Engineer: What surface does the binder cover on this YdhG-like domain-containing protein from Microbulbifer?

Target: MDTSSQSIPTSIPSLLADYLSPLSPQRSERLHKLHNLVTANYPDANLSLKYKMPTYEQGAGWVALASQKQYVSVYTCERAHIQPYLDKHPKTKCGTGCLNFRDNDDIVFEDLKPVLASAFSKK

Starting binder: NILEYLASKNPKFGELAKKYENEFEKAKTKKEYEKVAEKAAAKAKNDPDRTEFKVYSYDYYEKYLKEKLAQ

Structure prediction before any mutation:
């Protein structure tokens, strides 16, 4: 029996609200927009504070969002997931499998869609 | 094993984890595993590496160890 028709509030879950509350308005807005991007495209992904940051899981795939000292980060489990964004935006700061957006960096949300698709297609 | 998993993400993570191989193998609970992961991560060269090392260590736990280790 599918319970997806049950009325569950998804506009801003309380655990995300708690994560965002101590952040600057800019950081909160950026993370809220990233959250909306994930949930709009993957509404069945489960949100938790796994890894001590907002983490979205669907099957074996996951993406995590965080406010770090110098940037807002999008984490994935491997380099290949973020490469489509880096190909279009080569000056973007990054780690091994994460994108790091400084406060003055633009986030091109449309170009994150292939990143999410790759991360959530993980077997 | 965790060393192979971390090395597959980046060889430097495998090298870092290797220094704590015995401690990882001896962890019997989630809390002990997380403590080893945090201790190893603290030896990373910079903040991004520390955070990613922990994230990938926890990912390995969730995939392969959660059923075997006590909470």

Analyst: A patch of strands and loops rich in aromatic side chains. The binder's fourth helix lies across target Tyr51, Trp62 and Tyr75 and reaches the Gly95–Cys98 stretch, while binder Lys9 and Asn10 bond at the edge. All structures and outcomes here are predictions, with no measured affinities behind them.

Engineer: Would ordering L3I, K45G and Y56K together give me a better binder?

Analyst: No, a worse one is predicted, with no reliable placement. Of these binder residues, only Tyr56 has steady contacts, bonding to the backbone of target Thr76 and resting against Cys77. Losing those is a plausible cause. The starting design remains the template, our best so far.

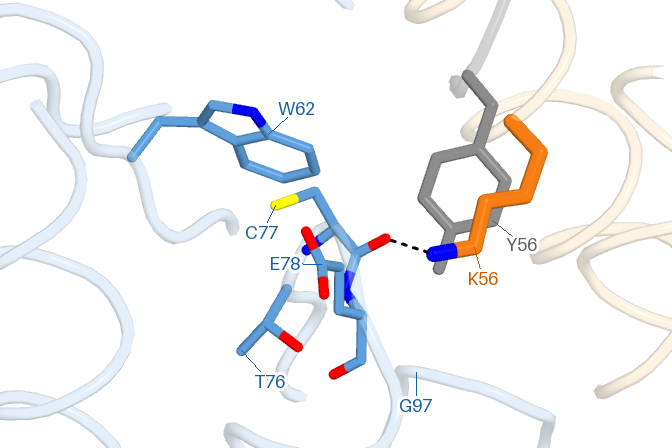
Y56K near target Thr76 and Cys77, with the old side chain gray, the new one orange and target residues blue. Dashes in these pictures mark polar contacts in a single prediction; only those that persist from model to model count as bonds in the text.

Engineer: I'm tempted to drop Y56W. Would I miss a better binder?

Analyst: No, predicted binding declines and the pose becomes uncertain. Tryptophan is aromatic but bulkier and lacks tyrosine's hydroxyl, so a ring alone seems insufficient beside target Thr76.

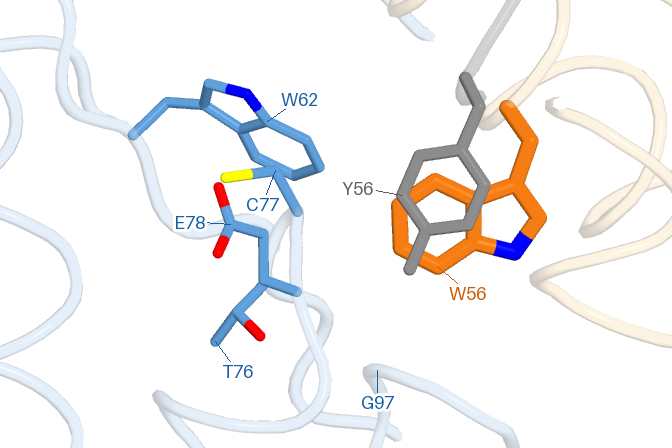
Y56W near target Thr76 and Cys77.

Engineer: How would D59N, E62Q and K63L change engagement?

Analyst: They weaken it in the prediction, leaving no dependable pose. Removing binder Lys63 might ease repulsion from target Lys122, but this candidate also gives up binder Glu62's salt bridge to target Lys50 and alters the residue against target Trp62.

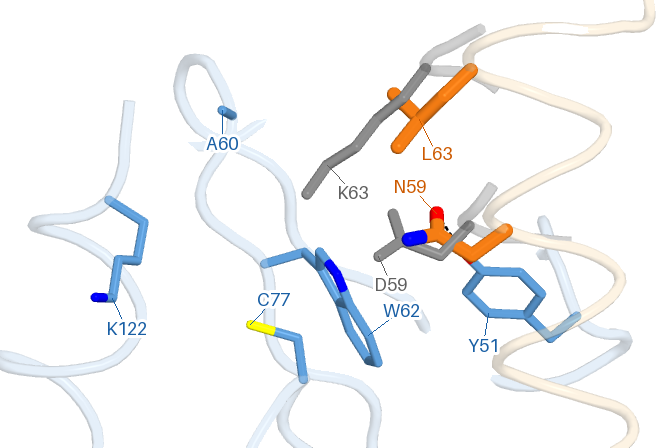
D59N and K63L near target Trp62 and Lys122.

Engineer: How does D59P look for binding?

Analyst: Very poor; modelled binding deteriorates sharply. Binder Asp59 touches target Trp62 from within the fourth helix, which proline probably distorts.

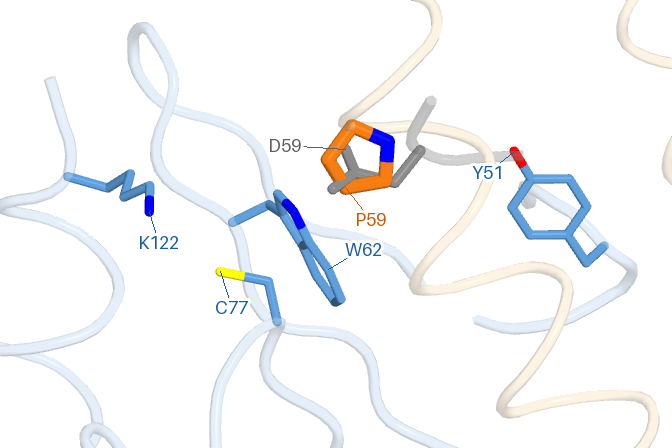
D59P near target Tyr51 and Trp62.

Engineer: Would ordering F13K get me a better binder?

Analyst: No, a far worse one is expected. Binder Phe13 only grazes target Thr96, so contacts explain little. Its ring may support the binder's own fold.

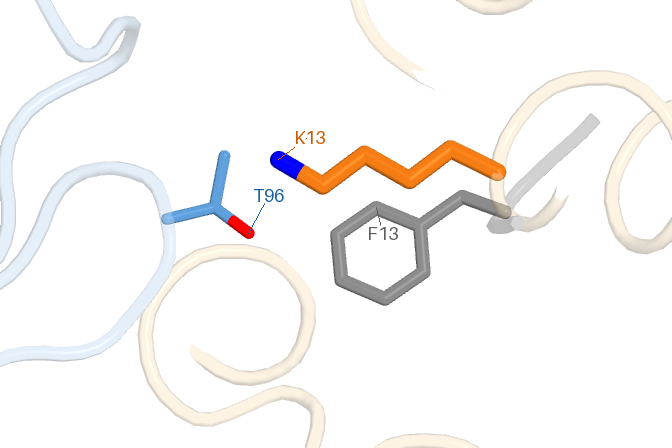
F13K laid onto the template's pose, near target Thr96.

Engineer: Would I miss anything by dropping the candidate with E52Q, D59W and E62W?

Analyst: No, computed binding declines, without a settled pose. Binder Glu52 hydrogen-bonds to the backbone of target Thr96, Gly97 and Cys98, and glutamine may do that less well. The salt bridge to target Lys50 goes too, so blame is unclear.

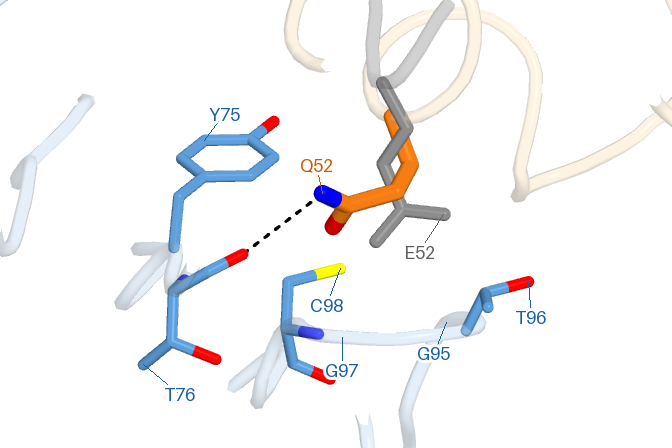
E52Q near target Tyr75 and Gly95–Cys98.

Engineer: What would V55R do to engagement?

Analyst: It greatly weakens predicted engagement. Binder Val55 nestles against target Tyr51 and Trp62, where a long, charged side chain is probably hard to bury.

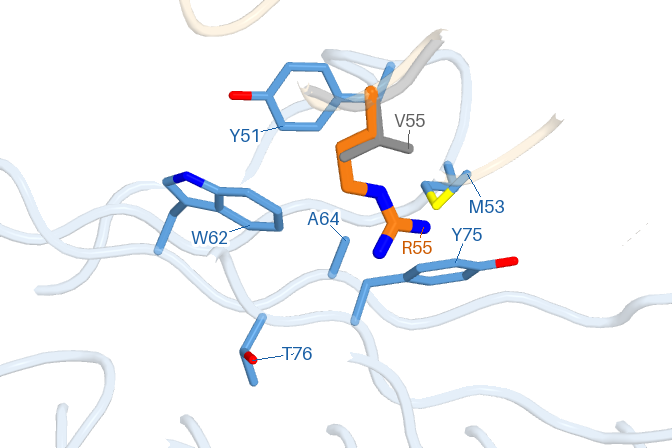
V55R laid onto the template's pose, near target Tyr51, Met53 and Trp62.

Engineer: How do D59N, E62K and K63Q look?

Analyst: Very poor; predicted binding falls steeply. Binder position 62 turns from a partner of target Lys50 into a like charge. Repulsion is plausible, though that replacement isn't isolated.

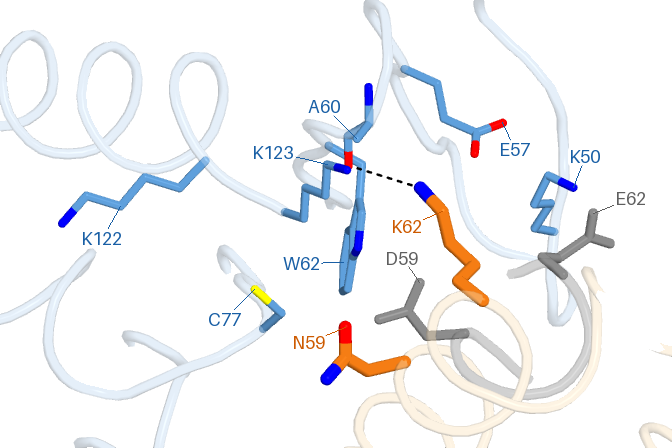
D59N and E62K near target Lys50 and Trp62.

Engineer: Would K9E, F13K and E38G be a better order?

Analyst: No, the modelled binder is far worse. Glutamate could suit nearby target Lys122, but cannot donate binder Lys9's hydrogen bond to the backbone of target Cys77. F13K alone already does comparable damage.

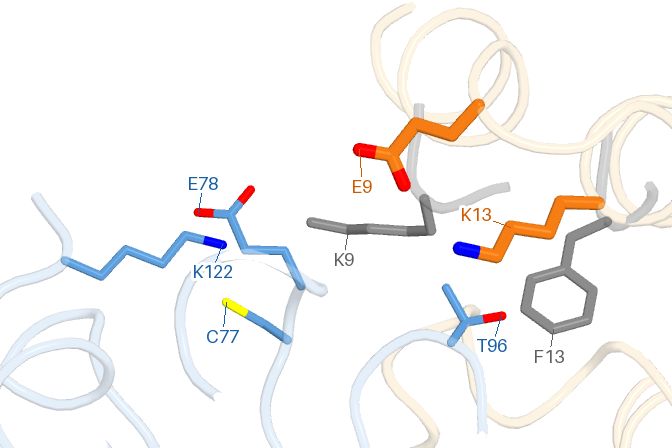
K9E and F13K laid onto the template's pose, near target Cys77, Thr96 and Lys122.

Engineer: I'm tempted to drop Y58P, D59Y and E62K. Am I passing up a gain?

Analyst: No, expected binding declines sharply. Binder Tyr58's ring against target Tyr51 is removed, proline enters the helix, and the charge facing target Lys50 reverses. Any of these could contribute.

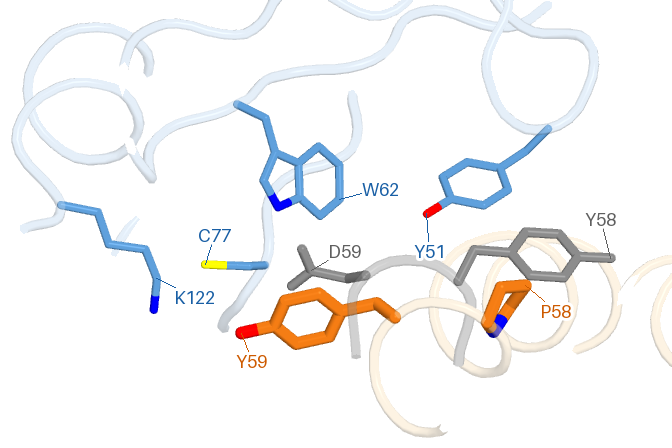
Y58P and D59Y near target Tyr51 and Trp62.

Engineer: How would Y5R, K9R and Y58N affect engagement?

Analyst: They weaken it greatly in the model, with no trustworthy pose. Asparagine offers target Tyr51 less surface than binder Tyr58 does, and arginine at binder position 9 keeps a positive charge near target Lys122. Their effects can't be separated.

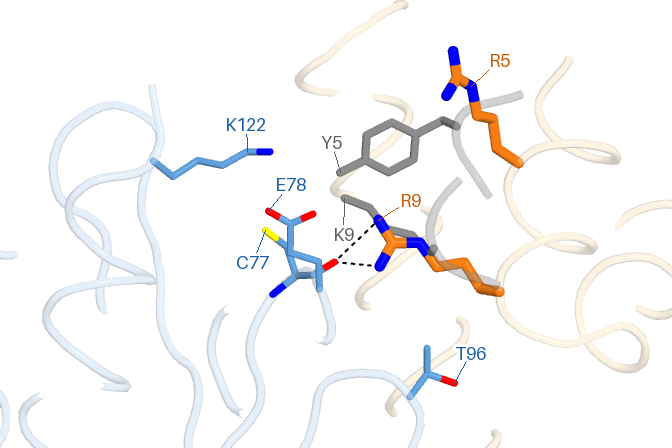
Y5R and K9R near target Cys77, Glu78 and Lys122.

Engineer: How does N46G look?

Analyst: Promising: predicted binding improves, and this becomes the template. Neither residue at this binder loop position steadily touches the target, but binder Pro48 now meets target Gly95, and binder Tyr58 reaches target Lys52. Glycine's flexibility may let the following helix settle better.

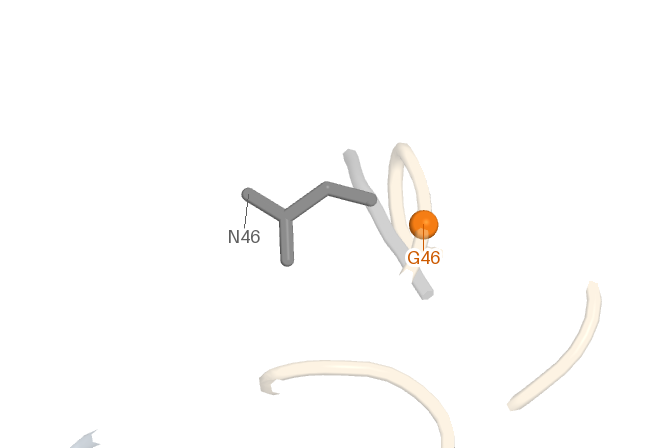
N46G, with no target residue close enough to draw.

Engineer: Would ordering R50Y, V55I and Y56K improve on that?

Analyst: No, a far worse binder is predicted, with uncertain placement. Isoleucine keeps binder position 55 hydrophobic, and binder Arg50 has no steady contact. Binder Tyr56, here bonding to the backbone of target Thr76 and Gly97, is the likeliest loss.

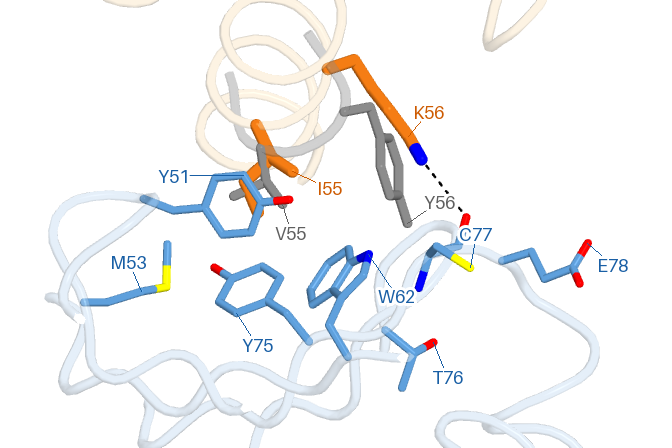
V55I and Y56K near target Tyr51, Trp62 and Thr76.

Engineer: If I drop T51S, do I miss a better binder?

Analyst: No, it is expected to bind about the same, so the template stands. Serine keeps threonine's contact with target Tyr75 and adds a hydrogen bond to it. The gain may merely offset the lost methyl group.

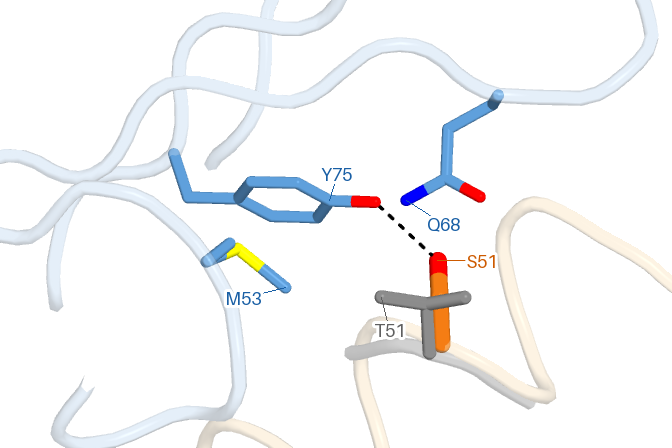
T51S near target Met53, Gln68 and Tyr75.

Engineer: How would A37M, E38D and V55I change engagement?

Analyst: They greatly strengthen predicted engagement, and all three enter the template. Binder Ile55 keeps valine's contacts with target Tyr51, Met53 and Trp62 and adds Tyr75. Binder Tyr58 shifts from target Lys52 to Lys50, while binder Asp59 leaves target Trp62. Better filling of the aromatic hollow is the likely reason, since binder Met37 and Asp38 make no steady contact, but no candidate isolates it.

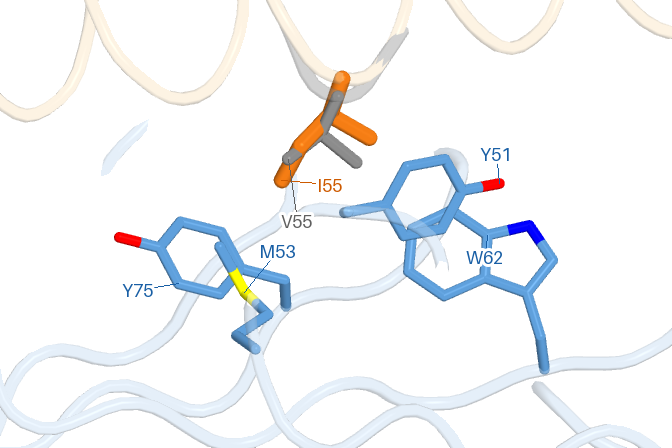
V55I among target Tyr51, Met53, Trp62 and Tyr75.

Engineer: How do T51S, Y56K and E67P look?

Analyst: Very poor; computed binding deteriorates sharply. T51S alone is neutral on the earlier template, so suspicion falls on losing binder Tyr56's hold on target Thr76 and Cys77, or on proline disturbing the helix.

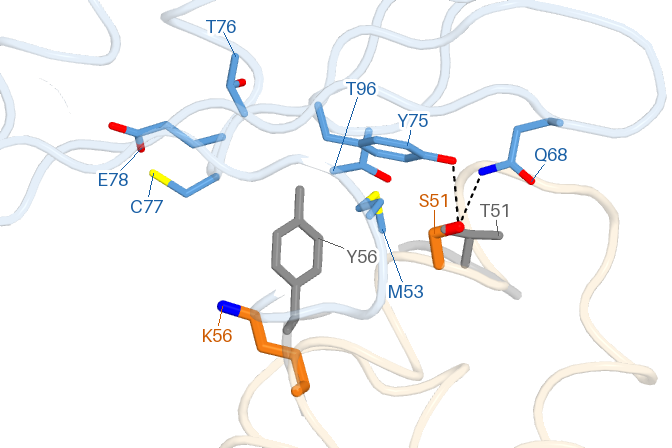
T51S and Y56K near target Tyr75, Thr76 and Cys77.

Engineer: Would ordering F13Q give me a better binder?

Analyst: No, a far worse one is predicted. In this template, binder Phe13 rests against target Thr96. Both lysine and glutamine cost the design a credible pose, suggesting this position needs hydrophobic bulk.

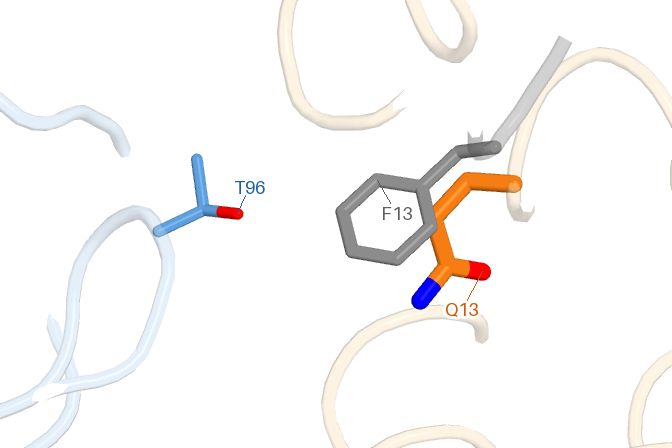
F13Q near target Thr96.

Engineer: Would dropping E52Y cost me a better binder?

Analyst: No, modelled binding declines steeply. Tyrosine still bonds to the backbone of target Gly97 and Cys98 and adds Thr76, but loses Gly95 and Thr96. The binder shifts, and despite new contacts elsewhere, its Lys9, Asn10 and Phe13 lose theirs. The ring probably doesn't fit glutamate's place.

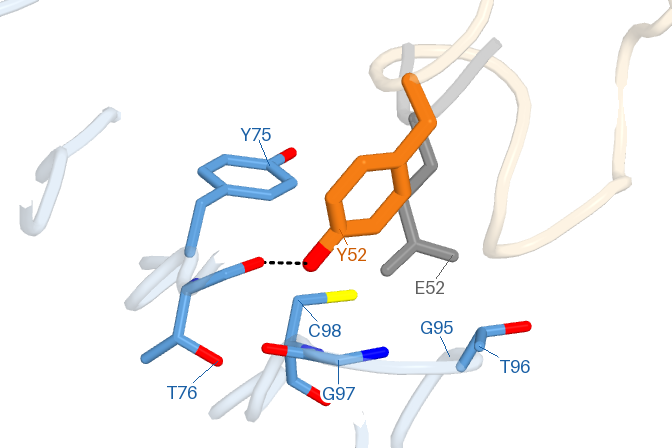
E52Y near target Tyr75, Thr76 and Gly95–Cys98.

Engineer: What would N10Y do to engagement?

Analyst: It greatly weakens predicted engagement. Tyrosine still touches target Thr96 but loses asparagine's hydrogen bond to it. Binder Lys9 and Tyr56 also lose their bonds to the target backbone, suggesting the ring pries this edge open.

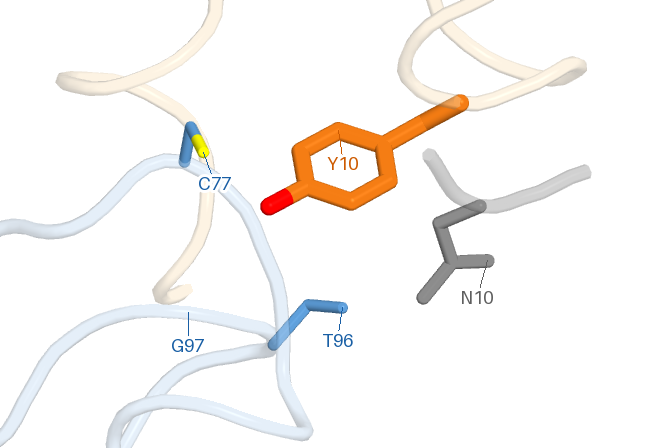
N10Y near target Cys77, Thr96 and Gly97.

Engineer: Which design is best overall?

Analyst: The one carrying A37M, E38D, N46G and V55I. It is predicted to bind far better than the start, with a confidently modelled interface.

Final binder: NILEYLASKNPKFGELAKKYENEFEKAKTKKEYEKVMDKAAAKAKGDPDRTEFKIYSYDYYEKYLKEKLAQ

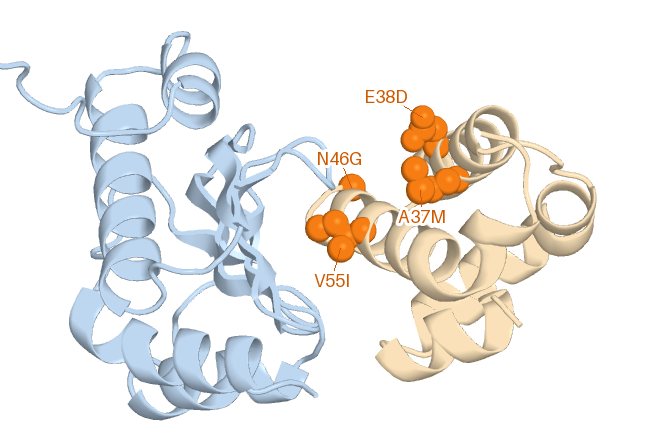
The final complex, with the target pale blue, the binder pale orange and side chains that differ from the start as orange spheres.

Engineer: What does this target want from a binder?

Analyst: The predictions favor an intact fourth helix with a branched hydrophobic residue, Ile55 in the best design, among target Tyr51, Met53, Trp62 and Tyr75. Beside it, they favor binder Glu52 bonding to the target's Thr96–Cys98 backbone and binder Tyr56 bonding to that of target Thr76. Around target Thr96, the binder does best with a small hydrogen-bonding Asn10 and a hydrophobic Phe13.

Binder position 51 accepts threonine or serine, and glycine suits the loop at 46. Binder Lys9, Tyr58 and Glu62 look worth keeping for their contacts with target Cys77, Tyr51 and Lys50 respectively, though they change only in combinations. The predictions disfavor proline in the binding helix, arginine at binder position 55, polar residues at 13, and larger side chains at 10, 52 and 56.